# Antibody Fv variants against a Roadblock/LAMTOR2 domain-containing protein

The target was a Roadblock/LAMTOR2 domain-containing protein from unclassified Acidobacteriota.

Target sequence: MRSVLQEVLDRIPGSLGAAVVGLDGIPVEKVSARPGFSIDLASAEAIGVIKRAVASMRDRPAGDLEELSITGKSGLTVLRALGSDYYLCVVVGPDGIPGRARYEAWRAGLQLQEAIG

Starting Fv, numbered sequentially along each chain: VH: DVQLQESGPSLVKPSQTLSLTCSVTGDSLSEMAWSWIRKFPGNRLEYMGYVFSDGYTEYNPSLKSRISITRDTSKNQYYLDLNSVTTEDTATYYCANGPPKYWGQGTLVTVSA VL: DIVLTQSPATLSVTPGNSVSLSCRASQSVSSRLHWYQQKSHESPRLLIKYASTRESGIPSRFSGSGSGTDFTLSINSVETEDFGMYFCQQDRGVPDTFGGGTKLEIK

Computed backbone of the complex, before any changes:
């Protein structure tokens, strides 16, 4: 699991960190690209947003949440569902390429879903 | 499951553009990326590139300025354009889903004067 | 590009015997090494993903092992339907690359 997360960082220029996070906001596994970046804080904040999105979709015909991305002037966060209980969180700085980040998160999600079983 | 079918010309002249279509049928809603792979005479396979669901593309650097992969979601079709072909582009061309699991049958394209 | 070298180029085997096919990467691909079978006039078929995980529907006589640079596809008790080409593929580095293939043929 950690090696998959490290591969995500290696394949996305400008990535800051990645984690597999439960809905309680606690990372099951994590990696950071640099010591000054807190993937723990980013993950906890992202799960708060995820919980609101999931609650909003519960009674809708749109189906389950698969992906959410948050773009701001300081960068991009991609959140991709790993089944119903976990999320892949990938954080990319302002110089990152959003399309690469979303693709690599999806690709890593396939591999991580197999590992979680 | 997903089924893929390549279509297009089997013969292309040097310096022209090779254009192929991949038509996708079956349960494709969960598939997020589509790729092109070619097999040269002598069984050498080359990954050419992909297009992702949001339109993002990545190409093999060896093909970088000659290749374009595009999509038409309303037709559930994906396209390969390879510019300025030479006889070295003679190959069987396959379309496939993102991690290649589902492959088309392949179409032989010969580049010859 | 990461070069994948498959050996042997051709492997002749009597049905019922077991074989091993080798794939060596020019640099580490971790476990991002996948195995395909391609029979004459057919599309490639995914057998093993991530070095050792058998794809759904693939017979248990197929198994994969290895990590880093050295990988093996094993076929226990080869059946007549197993003859054809076998390719390894890596997707750790950009671009994805394939090995040159091993032809499995009847002895």

All structures and effects on binding were computed predictions, not measurements.

## Mutant 1

Heavy-chain F52E and Y56D with light-chain R92S made predicted binding far weaker than for the starting template. Phe52 had rested against target Arg102, Tyr103 and Trp106, and Tyr56 against target Ile97, Gly99 and Arg100. Arg92 had formed salt bridges with target Glu7 and Asp10. The mutant could not be placed reliably. Small acids probably replaced the broad aromatic surfaces poorly, even beside arginines, although no change was isolated.

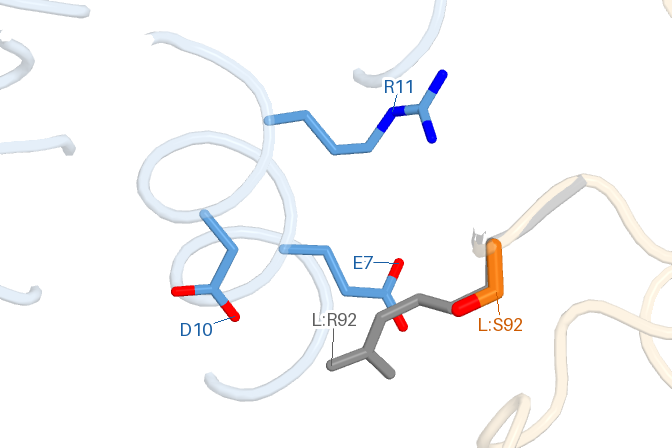
Light-chain R92S overlaid on the template's pose, with the old side chain gray, the new one orange, and target Glu7, Asp10 and Arg11 blue. These views use one predicted model apiece and draw its polar contacts as dashes; the description keeps to bonds found in a majority of the models.

## Mutant 2

With light-chain R32M, T53S and D96N, the modelled interaction was about the same, and the template was kept. Arg32's salt bridge to target Glu7 and hydrogen bond to target Gln111 gave way to methionine packing against target Arg11. Asn96 lost a salt bridge to target Arg107, while position 53 stayed peripheral. Removing Arg32's positive charge from beside target Arg107 may have offset the losses.

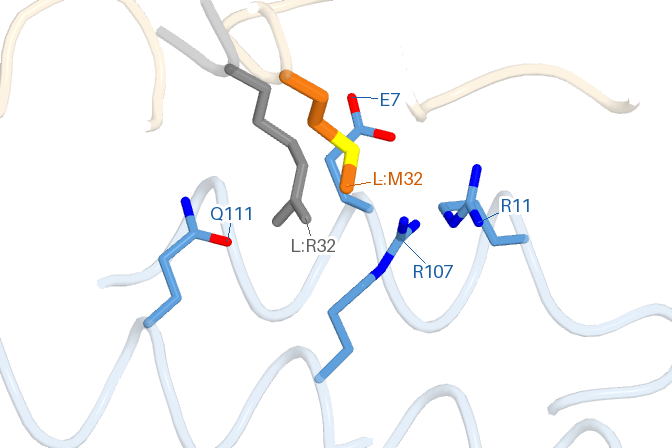
Light-chain R32M with target Glu7, Arg11, Arg107 and Gln111.

## Mutant 3

Heavy-chain G98D strengthened predicted binding and became the template. This CDR-H3 glycine had only grazed target Trp106, whereas aspartate hydrogen-bonded to target Tyr103 and formed a salt bridge with target Arg107. Heavy-chain Glu31 also paired with target Arg80, though some packing on target Trp106 and Leu110 was lost. The gain plausibly came from placing a carboxylate where it could engage both a hydroxyl and a positive charge.

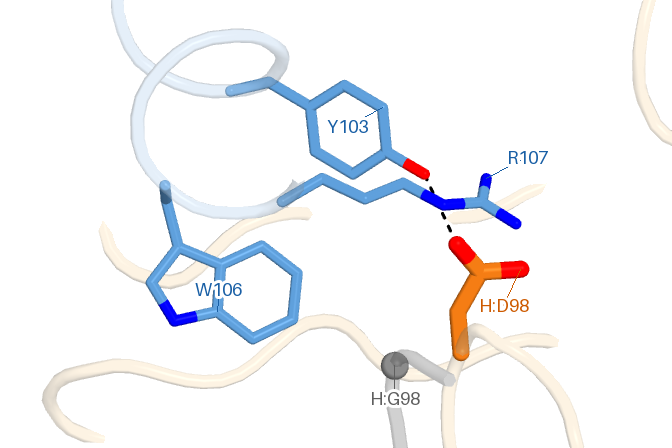
Heavy-chain G98D with target Tyr103, Trp106 and Arg107.

## Mutant 4

Heavy-chain L29V and D54S with light-chain R92Y and V94I made the Fv more likely to bind, by the model, and all four entered the template. Tyr92 in CDR-L3 lay against target Glu7 and Asp10, replaced the Asp10 salt bridge with a hydrogen bond, and kept a backbone hydrogen bond to target Arg11. Ile94 brushed target Arg11 and Arg100, Ser54 gave up a salt bridge to target Arg102, and Val29 made no lasting contact. Added light-chain packing may have outweighed the lost charge pairs.

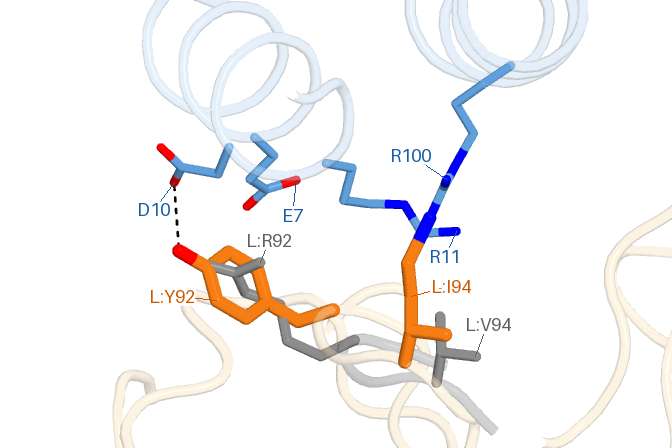
Light-chain R92Y and V94I with target Glu7, Asp10, Arg11 and Arg100.

## Mutant 5

Heavy-chain E31R and F52H with light-chain Y92R weakened the modelled interaction greatly. Position 31 exchanged a salt bridge with target Arg80 for one with target Glu66. His52 touched the same residues as phenylalanine, and Arg92 regained its bridge to target Asp10 but lacked tyrosine's packing. That loss, or the smaller and more polar ring at 52, could have contributed.

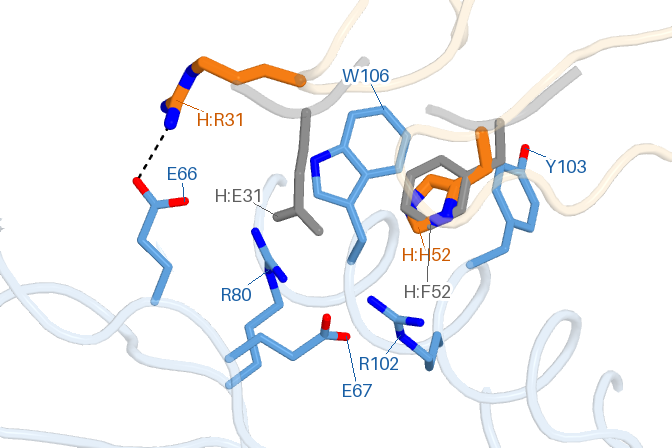
Heavy-chain F52H and E31R with target Glu66, Arg80, Arg102, Tyr103 and Trp106.

## Mutant 6

Light-chain D91T alone left predicted binding far weaker. In CDR-L3, Asp91 had packed against target Arg107 and formed a salt bridge with it. Threonine offered that arginine only a hydrogen bond, though the backbone bond to target Arg11 survived. Heavy-chain Phe52 also lost its packing on target Arg102. A negative charge seemed valuable here, where light-chain Arg32 crowded two target arginines.

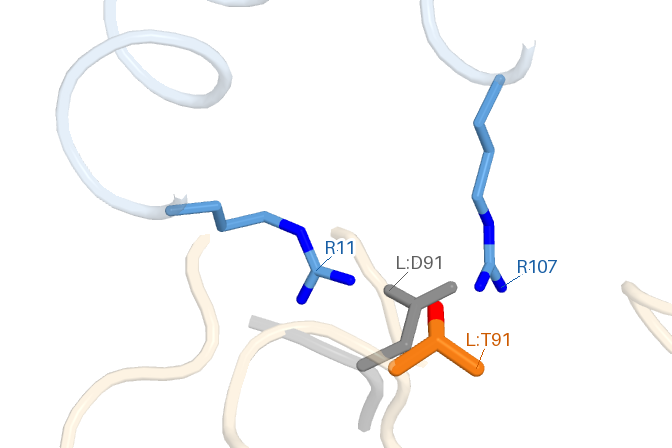
Light-chain D91T with target Arg11 and Arg107.

## Mutant 7

The mutant carrying heavy-chain F52G and light-chain Y50N and D91E was far less likely to bind, by the model. Glycine removed the ring that had met target Arg102, Tyr103 and Trp106, and Asn50 replaced the one against target Gln111. Glu91 kept the negative charge on a longer side chain. No dependable pose emerged, so the new contacts and each change's share remained unknown.

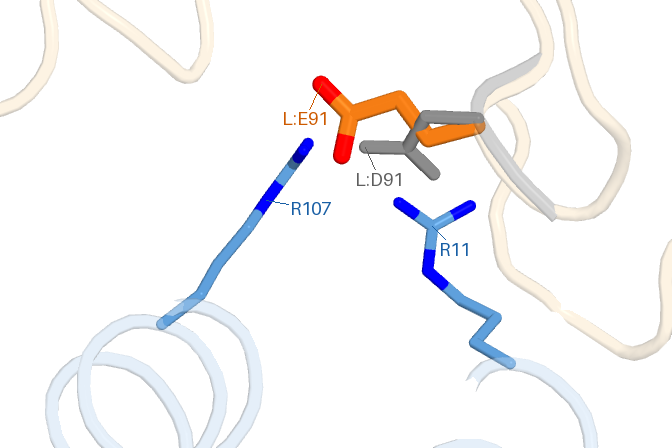
Light-chain D91E overlaid on the template's pose, with target Arg11 and Arg107.

## Mutant 8

After heavy-chain E31Y and light-chain S31K, R32Y and D96Q, predicted binding was much weaker. Tyr32 hydrogen-bonded to target Glu7 and Gln111 and packed broadly, but heavy-chain Tyr31 lost the salt bridge to target Arg80. Lys31 and Gln96 made only glancing contacts. Light-chain Tyr92 also lost its hydrogen bond to target Asp10, so the local gains may have been outweighed by losses elsewhere.

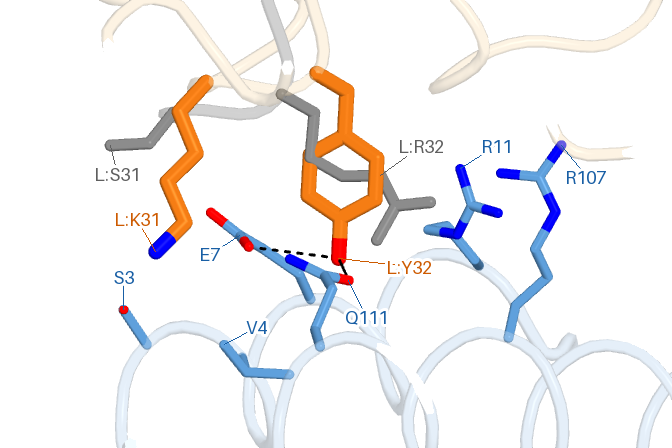
Light-chain R32Y and S31K with target Glu7, Arg11, Arg107 and Gln111.

## Mutant 9

Heavy-chain Y50L, S54Y and Y56I, all in CDR-H2, made the modelled interaction far weaker. Tyr50 had leaned on target Tyr103, and Tyr56 had covered target Ile97, Gly99 and Arg100. The model found no convincing arrangement for the mutant. Branched aliphatic side chains may have failed to replace the two flat rings, or the added bulk at 54 may have interfered.

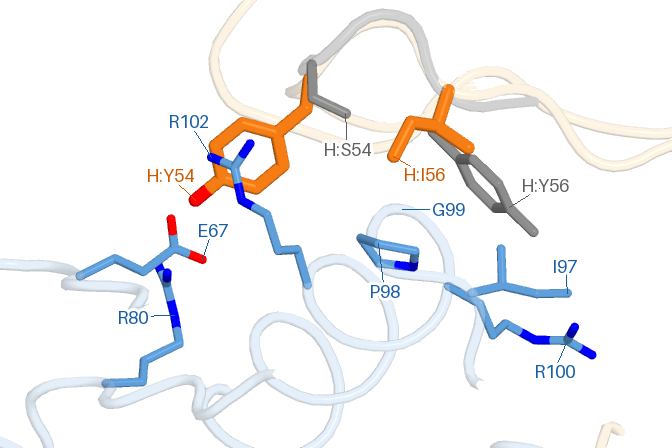
Heavy-chain Y56I and S54Y overlaid on the template's pose, with target Ile97, Gly99, Arg100 and Arg102.

## Mutant 10

Combining heavy-chain F52H with light-chain S31T and R32S sharply weakened predicted binding. His52 held on to target Tyr103 but no longer packed against target Arg102 or Trp106. Ser32 reduced the salt bridge with target Glu7 to a hydrogen bond, and light-chain Asp91 now sat near that same acid. Thr31 hardly reached the target. Reduced aromatic packing and charge repulsion were both plausible causes.

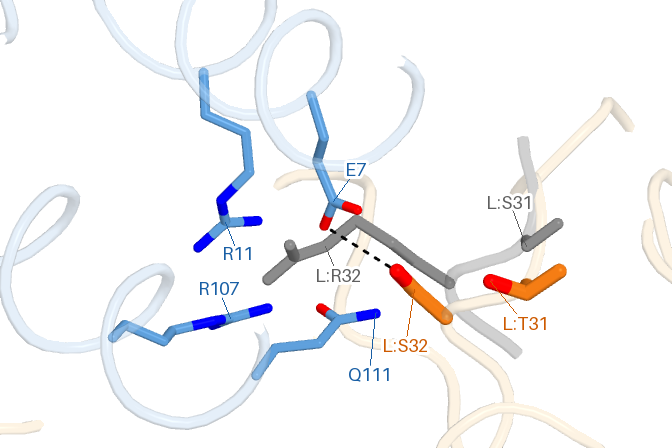
Light-chain R32S and S31T with target Glu7, Arg11, Arg107 and Gln111.

## Mutant 11

Light-chain D91N was less likely to bind, by the model. Asparagine made a backbone hydrogen bond to target Arg107, but the salt bridge and the backbone bond to target Arg11 were gone. Heavy-chain Pro99 also stopped packing against target Arg107. Because asparagine is close to aspartate in size and shape, the result pointed to a role for the charge in this template.

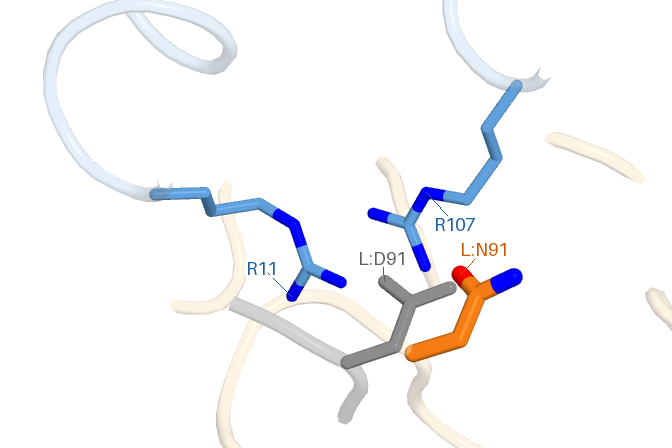
Light-chain D91N with target Arg11 and Arg107.

## Mutant 12

Heavy-chain S30T left predicted binding essentially unchanged and was not carried forward. This CDR-H1 serine had made no consistent contact, and threonine merely skimmed target Trp106. An extra methyl group at the rim apparently mattered little.

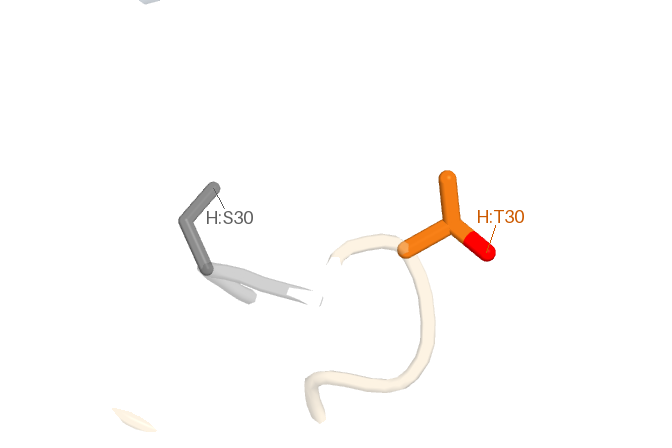
Heavy-chain S30T, with the template overlaid on the mutant's pose and no target residue near enough to draw.

## Mutant 13

With heavy-chain M32G and S53Y and light-chain G93S, the modelled interaction got stronger, and this mutant became the template. Ser53 had lacked a steady partner, whereas Tyr53 hydrogen-bonded to Glu67 and Arg80 on the target's strands. Gly32 and Ser93 remained marginal contacts. Light-chain Ile94 settled against target Arg100, while light-chain Asp91 lost its packing on target Arg107 but kept the salt bridge. Tyrosine's longer reach offered the most visible explanation, though it was not tested alone.

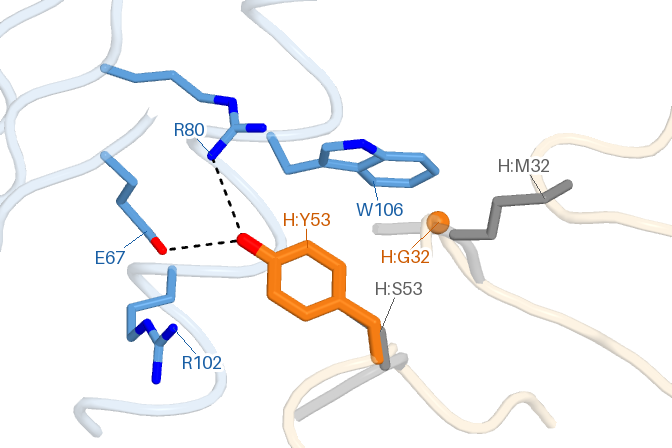
Heavy-chain S53Y and M32G with target Glu67, Arg80, Arg102 and Trp106.

## Mutant 14

Heavy-chain S54G with light-chain K49L and Y50F gave weaker predicted binding. The framework residue Lys49 had formed a salt bridge with target Glu114, which leucine could not supply. Phe50 still lay against target Gln111, Gly54 lost a faint contact with target Arg102, and heavy-chain Pro99 lost its packing on target Trp106. The missing charge pair was a likely contributor.

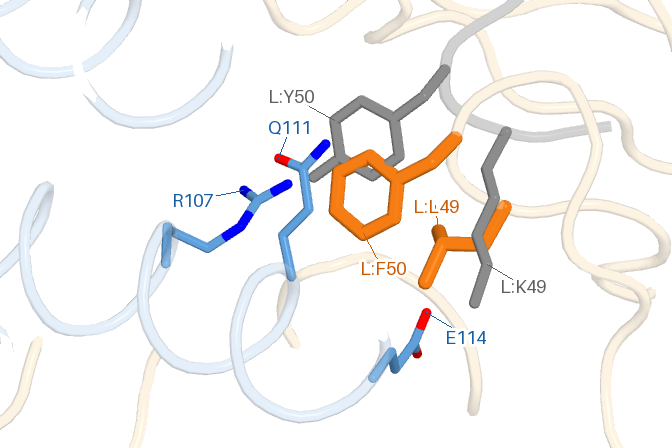
Light-chain Y50F and K49L with target Arg107, Gln111 and Glu114.

## Mutant 15

Light-chain D91T, repeated on the newer template, again weakened the modelled interaction, though less severely than in mutant 6. Threonine kept the backbone hydrogen bond to target Arg11 and packed against target Arg107, but the salt bridge disappeared. Packing apparently did not make up for the charge in this setting.

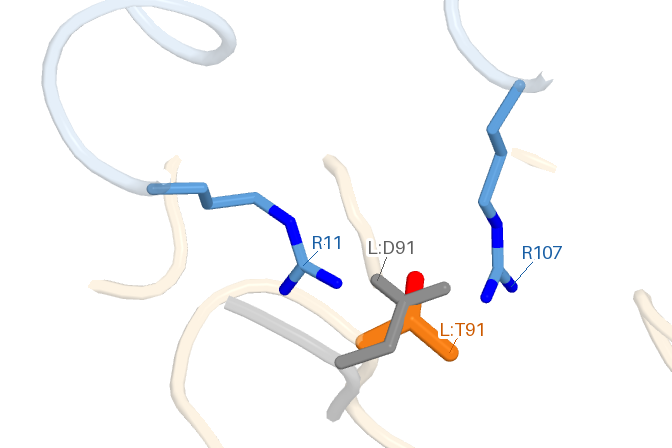
Light-chain D91T with target Arg11 and Arg107.

## Mutant 16

When light-chain S31T, R32S and D91T were combined, predicted binding stayed about level with the template, which was retained. Ser32 hydrogen-bonded to target Glu7 and removed a positive charge from beside target Arg11 and Arg107. Thr91 made backbone hydrogen bonds to both arginines, and Thr31 had no stable contact. Light-chain Asp96 gained a salt bridge to target Arg11, while heavy-chain Asp98 lost its bridge to target Arg107. Comparison with mutant 15 suggested that Asp91 served partly to balance Arg32 and mattered less without it.

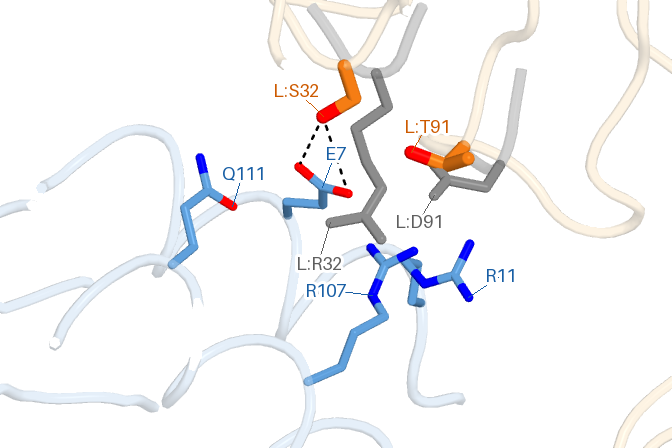
Light-chain R32S and D91T with target Glu7, Arg11, Arg107 and Gln111.

## Mutant 17

Heavy-chain Y50L made the Fv less likely to bind, by the model. Leucine still touched target Tyr103, so the contacts at this position did not explain the drop. Elsewhere, heavy-chain Glu58 came near the like-charged target Glu104, and light-chain Ser30 lost packing on target Glu7. The tyrosine ring may have fitted Tyr103 better or helped position its neighbours.

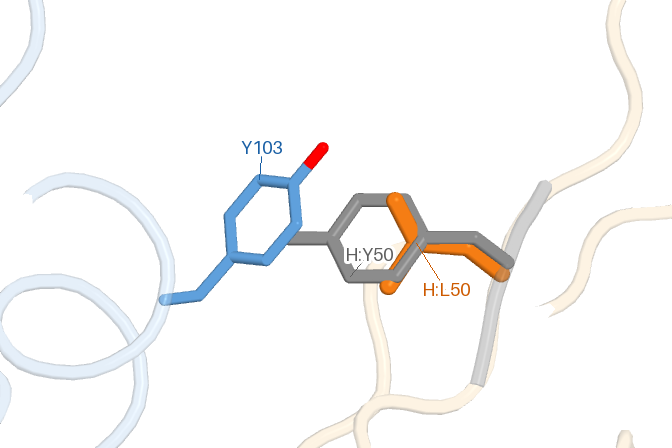
Heavy-chain Y50L with target Tyr103.

## The final design and what the predictions favored

Mutant 13 was the best design, with a confidently modelled interface and far stronger predicted binding than the start. It carried heavy-chain L29V, M32G, S53Y, D54S and G98D, and light-chain R92Y, G93S and V94I.

Final Fv: VH: DVQLQESGPSLVKPSQTLSLTCSVTGDSVSEGAWSWIRKFPGNRLEYMGYVFYSGYTEYNPSLKSRISITRDTSKNQYYLDLNSVTTEDTATYYCANDPPKYWGQGTLVTVSA VL: DIVLTQSPATLSVTPGNSVSLSCRASQSVSSRLHWYQQKSHESPRLLIKYASTRESGIPSRFSGSGSGTDFTLSINSVETEDFGMYFCQQDYSIPDTFGGGTKLEIK

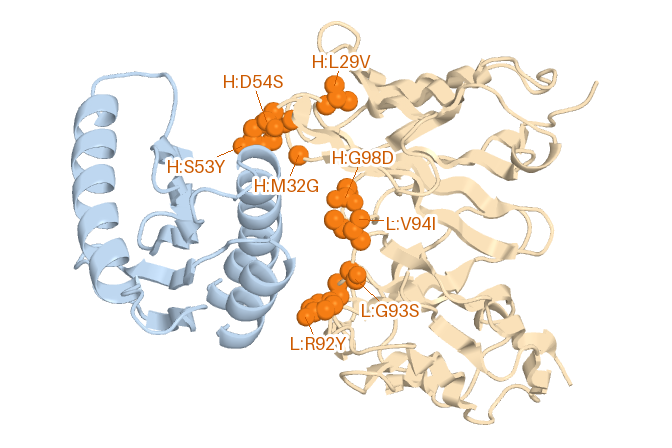
The whole final complex, with the target pale blue, the Fv pale orange and the side chains that differ from the start as orange spheres.

The predictions favored aromatic side chains at heavy-chain 50, 52 and 56, covering the target helix from Gly99 to Trp106 alongside the compact heavy-chain Ala33 and Pro99. Every mutant that replaced one of these aromatics had weaker predicted binding, although only Tyr50 was changed alone. Tyrosines also appeared in the favored combinations, at heavy-chain 53 for hydrogen bonds to target Glu67 and Arg80, and at light-chain 92 against target Glu7 and Asp10.

Around this packing, the model preferred complementary charges. Heavy-chain Asp98 and light-chain Asp91, both paired with target Arg107, had the support of single changes. Heavy-chain Glu58 met target Arg100, light-chain Lys49 met target Glu114, and light-chain Arg32 met target Glu7 at the price of sitting near two target arginines.

The predictions argued against trading the CDR-H2 rings for smaller, acidic or aliphatic side chains, and, less directly, against removing light-chain Lys49. They also favored keeping light-chain Asp91 for as long as light-chain Arg32 remained.